The target is a bacterial DUF1330 domain-containing protein.

Target sequence: MAAYVIGIVRIRDPERYMQEYVPLSGPSVEQYGGRFLARGGAHEVLEGDLGADRVVIIEFDDVEAAQRWWSSPEYEAAKAKRRGASEANFFLVEGVSKLG

Starting nanobody (both chains are numbered sequentially): QVQLVESGGGLVQAGGSLRLSCAASGYTYGINIMGWYRQAPGKERELVAGINLNGGRTYYADSVKGRFTISRDNAKNTVYLQMNSLKPEDTAVYYCAAMRDGPRPGFYWGQGTQVTVSS

All structures and binding effects here are model predictions, so experiments could show otherwise.

## M99→Y and D101→H

Does this variant retain, exceed or fall short of the starting design's predicted binding?

Result: It falls far short. In the starting design, our baseline, the binder's CDR3 residue M99 rests against target I11, P14 and M18, while D101 lies against target G40 and forms a salt bridge with target R54. The variant cannot be placed reliably, so neither mutation can be singled out.

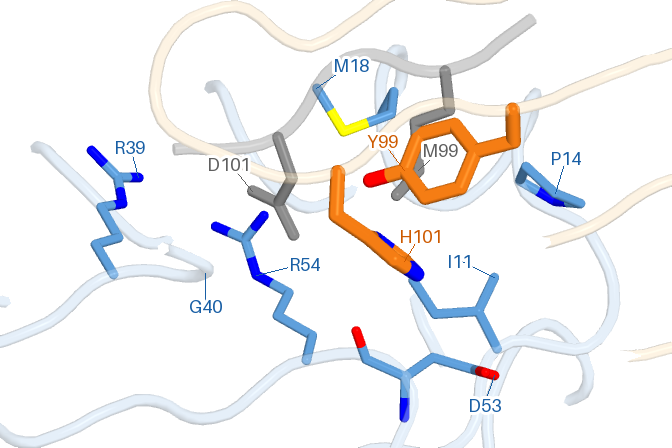
M99→Y and D101→H near target I11, M18 and R54, with old side chains gray, new ones orange and target residues blue. The close-ups each come from a single predicted structure, whose polar contacts are dashed; the text goes by what most predictions agree on, which may be fewer bonds.

## M99→W and D101→Q

Does predicted binding survive M99→W with D101→Q intact?

Result: No, it weakens greatly. W99 touches the same target residues as methionine, and Q101 trades the salt bridge for hydrogen bonds to target R54 and the D53 backbone. These contacts alone do not explain the drop.

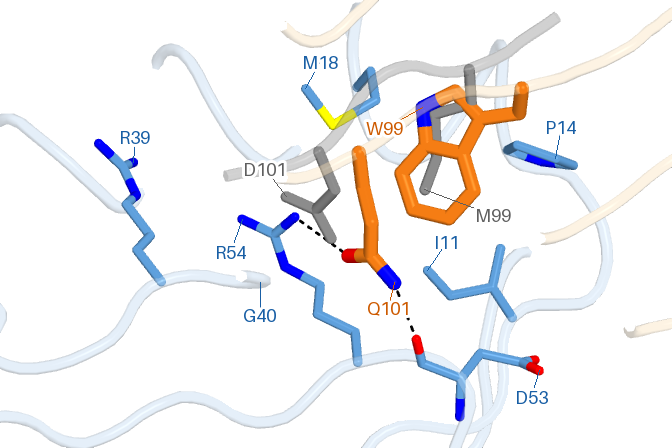
M99→W and D101→Q with target I11, P14, M18, D53 and R54.

## P105→A

Does P105→A weaken or strengthen predicted binding?

Result: It weakens it. Proline and alanine at this CDR3 position both only graze target M18. Alanine may give up proline's restraint on the loop while adding no contact in return.

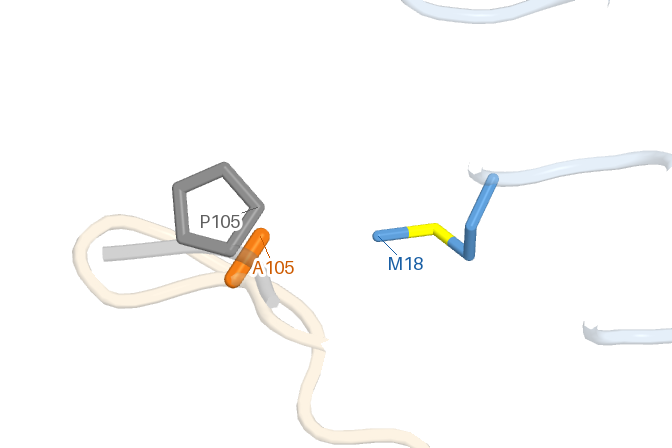
P105→A beside target M18.

## D101→N

Does D101→N compromise predicted recognition of the target?

Result: Yes, recognition suffers. N101 stays against target G40 and hydrogen-bonds to target R54 and the D53 backbone, but the salt bridge is gone. A neutral side chain of aspartate's length apparently cannot make up for the missing charge.

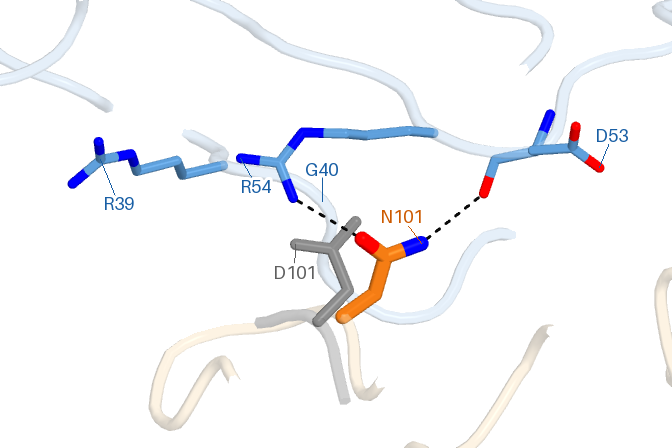
D101→N with target G40, D53 and R54.

## D101→Q

Does D101→Q alone match, exceed or fall short of the baseline's predicted binding?

Result: It roughly matches it, and the baseline stays. Q101 hydrogen-bonds to the same partners as N101 but also stays snug against target R54, and binder Y59 gains contact with target P14. Glutamine's extra reach may offset the lost charge. This also points to W99, perhaps through its bulk, as the main liability in the earlier pairing.

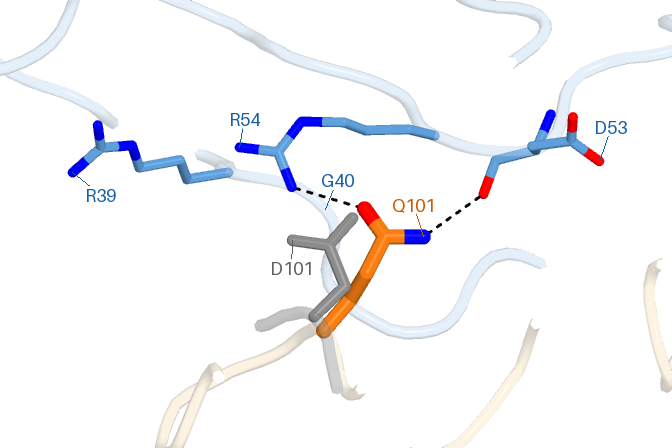
D101→Q with target G40, D53 and R54.

## M99→L

Is binding predicted to survive M99→L intact?

Result: No, it weakens. L99 keeps target P14 and M18 but no longer reaches I11. Slender, flexible methionine probably fits this hydrophobic patch better than branched leucine or a large ring.

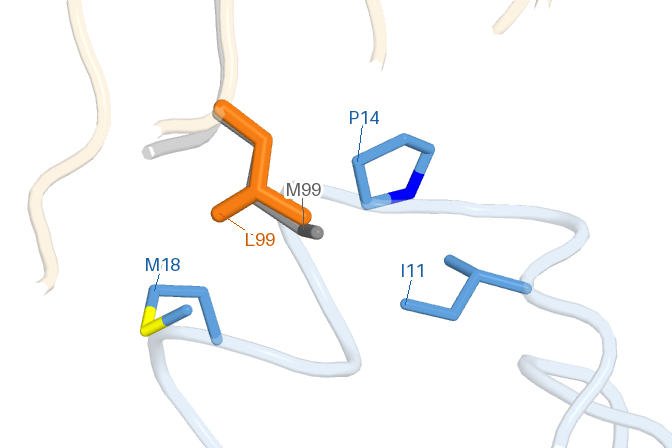
M99→L with target I11, P14 and M18.

## N52→H and D101→T

Do N52→H and D101→T weaken or strengthen predicted binding?

Result: They weaken it severely. The pair alters both CDR2's N52, which hydrogen-bonds to target D53, and the binder's salt bridge to target R54. No dependable arrangement of the complex emerges, leaving each mutation's share unknown.

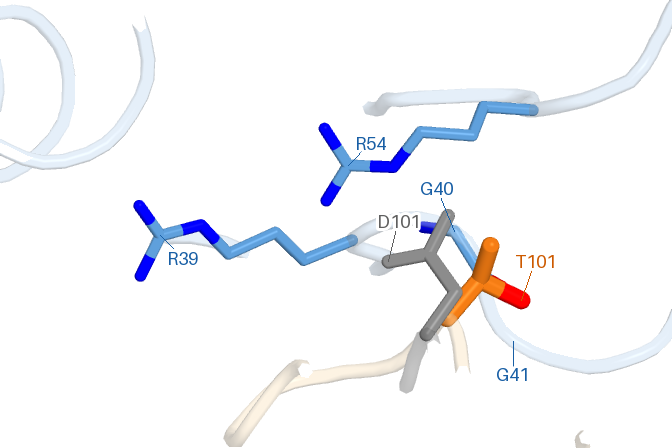
D101→T with target R39, G40, G41 and R54.

## I33→R and P105→S

Do I33→R and P105→S compromise predicted recognition?

Result: Yes, badly. In the baseline, CDR1's I33 sits against target I11, P14 and D53, while P105 skims M18. A long, charged arginine may suit I33's largely nonpolar surroundings poorly, but the variant's placement is uncertain and serine may contribute too.

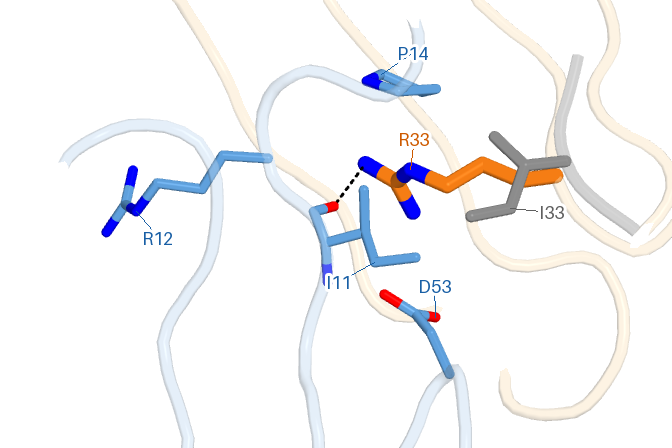
I33→R with target I11, R12, P14 and D53.

## N54→R

Does N54→R retain, exceed or fall short of the baseline's predicted binding?

Result: It exceeds it and becomes the baseline. The binder's N54, in CDR2, has no consistent target contact, whereas arginine reaches target A42. The longer side chain seems to extend the interface onto this loop. Both chains now have an R54.

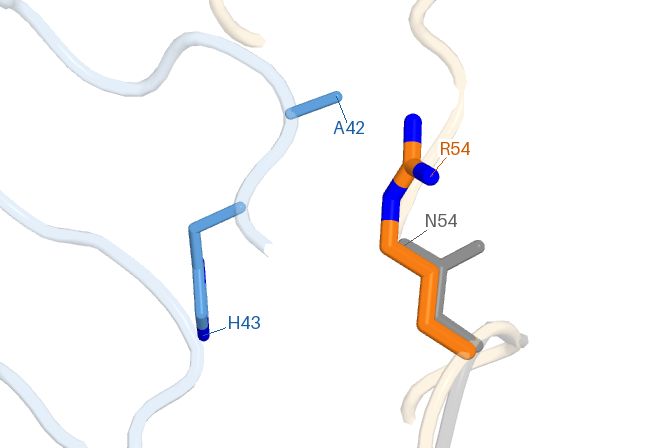
N54→R with target A42 and H43.

## G102→S

Does predicted binding come through G102→S intact?

Result: No, it declines. G102 in CDR3 hydrogen-bonds backbone to backbone with target R39 and G40, while serine only brushes R39, G40 and G41. New contacts from binder Y59 to target P14 and binder F107 to target M18 do not compensate. Having no side chain probably lets glycine bring the backbones together.

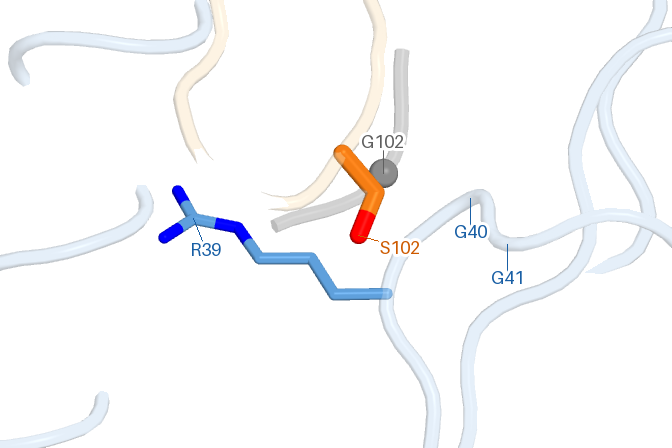
G102→S with target R39, G40 and G41.

## D101→N on the new baseline

With arginine at binder position 54, does D101→N weaken or strengthen predicted binding?

Result: It weakens it again. N101 hydrogen-bonds to target R54 and the G40 and D53 backbones, but forms no salt bridge. Binder Y59 and P105 gain contacts, while binder R54 leaves target A42 and M99 leaves target I11. Extra hydrogen bonds do not necessarily replace a charge pair.

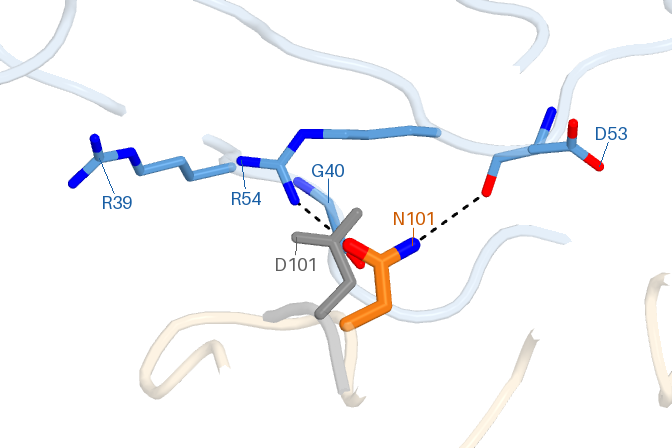
D101→N with target R39, G40, D53 and R54.

## P105→Q

Does P105→Q compromise predicted recognition?

Result: No, recognition improves, and this variant becomes the baseline. Where proline only grazes target M18, glutamine settles against both M18 and R39, and binder Y59 picks up target P14. Binder M99 loses target I11 and D101 sits less closely against target R54, though their salt bridge remains. Reach, which alanine lacks, is the likely advantage.

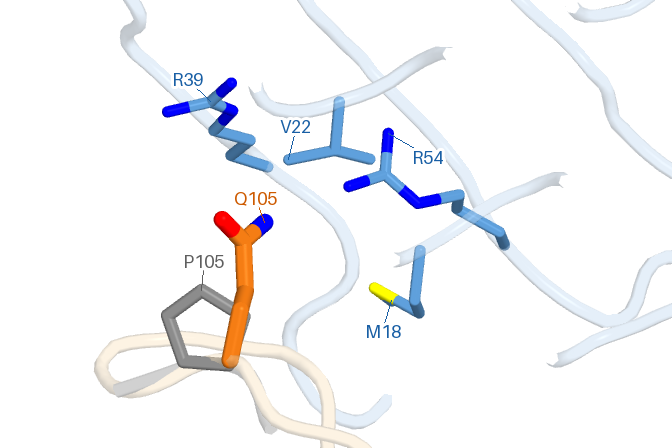
P105→Q with target M18, V22, R39 and R54.

## G106→K

Does G106→K keep, exceed or fall short of the baseline's predicted binding?

Result: It falls far short. Like glycine, lysine hardly meets target M18. Binder L47 and M99 gain target D13 and I11, but G102 loses its backbone hydrogen bond to target R39, and Q105 loses R39 too. Glycine may permit the CDR3 shape these neighbors need.

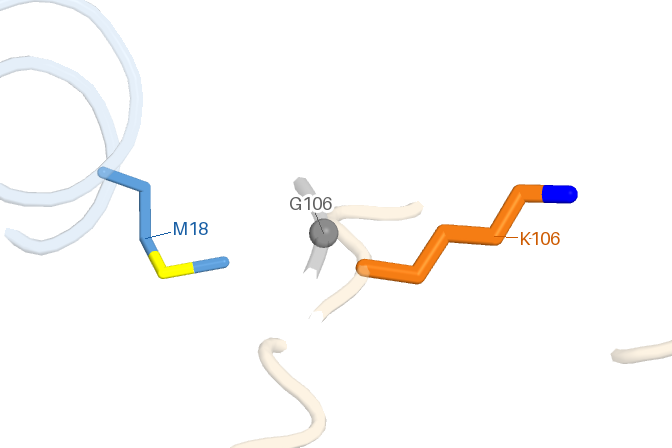
G106→K beside target M18.

## R54→K and D101→A

Does predicted binding survive the binder's R54→K and D101→A intact?

Result: No, it drops sharply. K54 preserves the hydrogen bond that arginine makes to the target's H43 backbone in this baseline. A101 gives up target M18 and the salt bridge to target R54, only brushing G40. Among other shifts, binder G102 loses its bond to target R39. The contacts cast more suspicion on alanine, but neither mutation is tested alone.

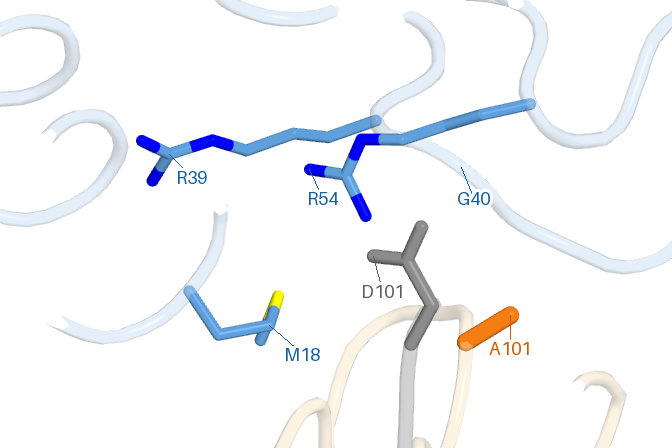
D101→A with target M18, R39, G40 and R54.

## P103→G and F107→L

Do P103→G and F107→L, both in CDR3, weaken or strengthen predicted binding?

Result: They weaken it greatly. Position 103 has no lasting target contact either way. L107 keeps phenylalanine's contacts with target P14 and E15 and adds Q19, while binder Q105 loses target R39. A looser loop or the missing aromatic ring could be responsible; the contacts do not settle which.

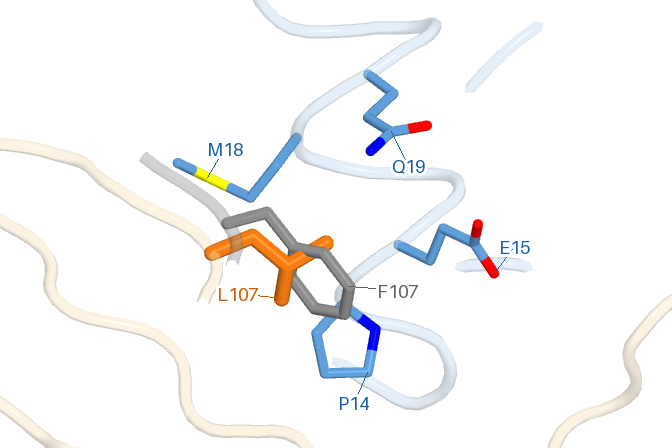
F107→L with target P14, E15, M18 and Q19.

## R54→Y and F107→S

Do the binder's R54→Y and F107→S compromise predicted recognition?

Result: Yes, severely. The pair replaces the arginine bonded to the target's H43 backbone and the ring lying on target P14 and E15. Small, polar serine would probably cover that helix poorly, but with no trustworthy placement of the variant, the effects cannot be separated.

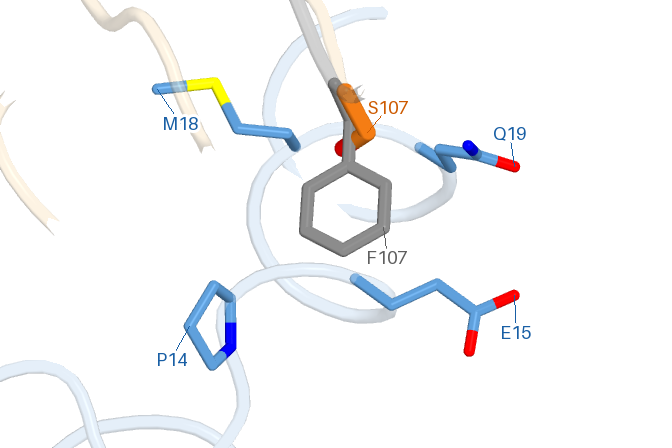
F107→S laid onto the earlier design's pose, with target P14, E15, M18 and Q19.

## Y29→S

Does Y29→S retain, exceed or fall short of the baseline's predicted binding?

Result: It roughly retains it, and the baseline stays. Neither residue at this CDR1 position touches the target consistently, which likely explains why losing a large ring matters so little.

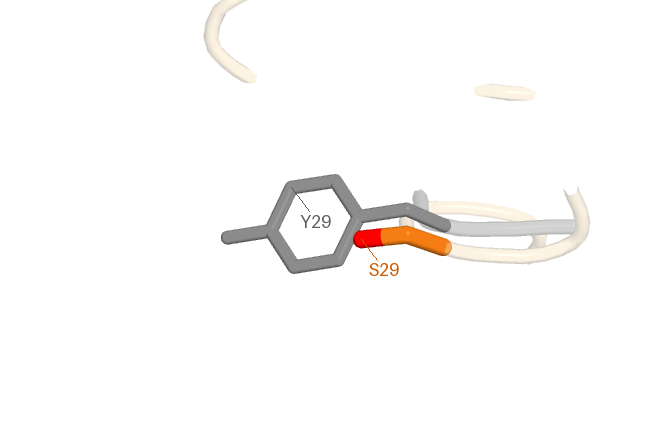
Y29→S, with no target residue close enough to be drawn.

## Y59→T and P103→E

Is binding predicted to survive Y59→T with P103→E intact?

Result: Yes, and it improves, so both mutations enter the baseline. CDR2's Y59 rests on target R12 and P14, while threonine only skims I11 and R12. E103, like proline, has no regular target contact. Binder R57 leaves target G51 and hydrogen-bonds to the I11 backbone, M99 regains target I11, and Q105 reaches target V22. The gain may come from neighbors settling in, though neither mutation can be credited alone.

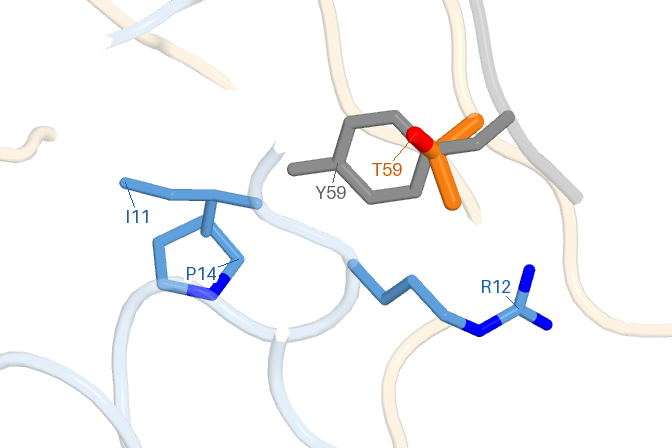
Y59→T with target I11, R12 and P14.

## N32→P

Does N32→P weaken or strengthen predicted binding?

Result: It weakens it greatly. N32 in CDR1 lightly touches target G40 and D53, and proline keeps only the latter. Binder R54, D101 and Q105 lose target A42, M18 and V22, respectively. Proline's rigid backbone may distort CDR1 and displace the neighboring loops.

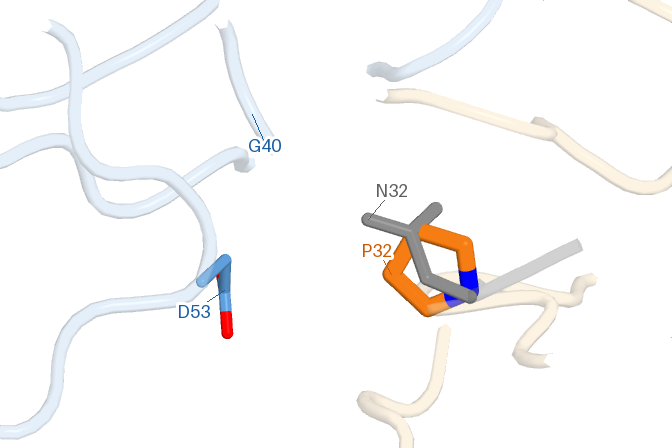
N32→P with target G40 and D53.

## What this target wants from a binder

The best design carries N54→R, Y59→T, P103→E and P105→Q. Its predicted binding is far better than the starting design's, and its interface is modelled with confidence.

Final sequence: QVQLVESGGGLVQAGGSLRLSCAASGYTYGINIMGWYRQAPGKERELVAGINLRGGRTTYADSVKGRFTISRDNAKNTVYLQMNSLKPEDTAVYYCAAMRDGERQGFYWGQGTQVTVSS

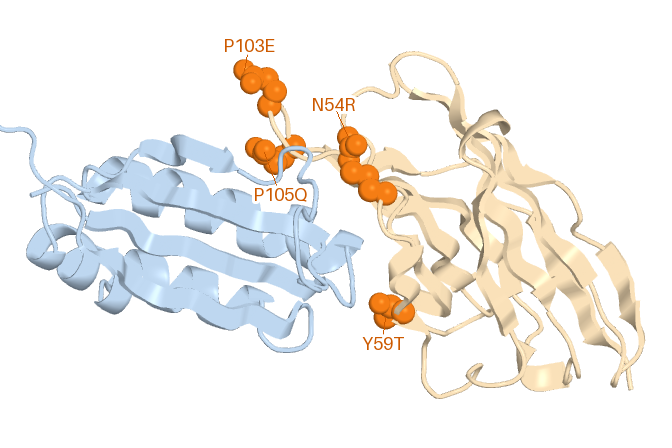
The final complex, with the target pale blue, the binder pale orange and side chains that differ from the start as orange spheres.

The predictions favor nonpolar cover for the target's I11, P14 and M18. Binder I33 meets I11, a flexible methionine at 99 spans the patch, and F107 lies along the helix at P14, E15 and Q19. Framework residues Y37 and W109 also meet target E15, with Y37 hydrogen-bonding to its backbone and to D13.

Beside this patch, they favor matched polar partners. Binder N52 and R57 engage target D53 by hydrogen bond and salt bridge, and D101 pairs with target R54, with glutamine a comparable substitute on the starting design. At the edges, long side chains are preferred: arginine at binder 54 reaches target A42, and glutamine at 105 lies along target M18 and V22 and hydrogen-bonds to R39. Threonine at 59 and glutamate at 103 are supported only as a pair.

Finally, the predictions favor keeping glycine at binder 102, for backbone pairing with target R39 and G40, and at 106. They argue against leucine or tryptophan at 99, asparagine at 101, alanine at 105 and proline at 32. Even a position that scarcely touches the target may hold the loops in shape.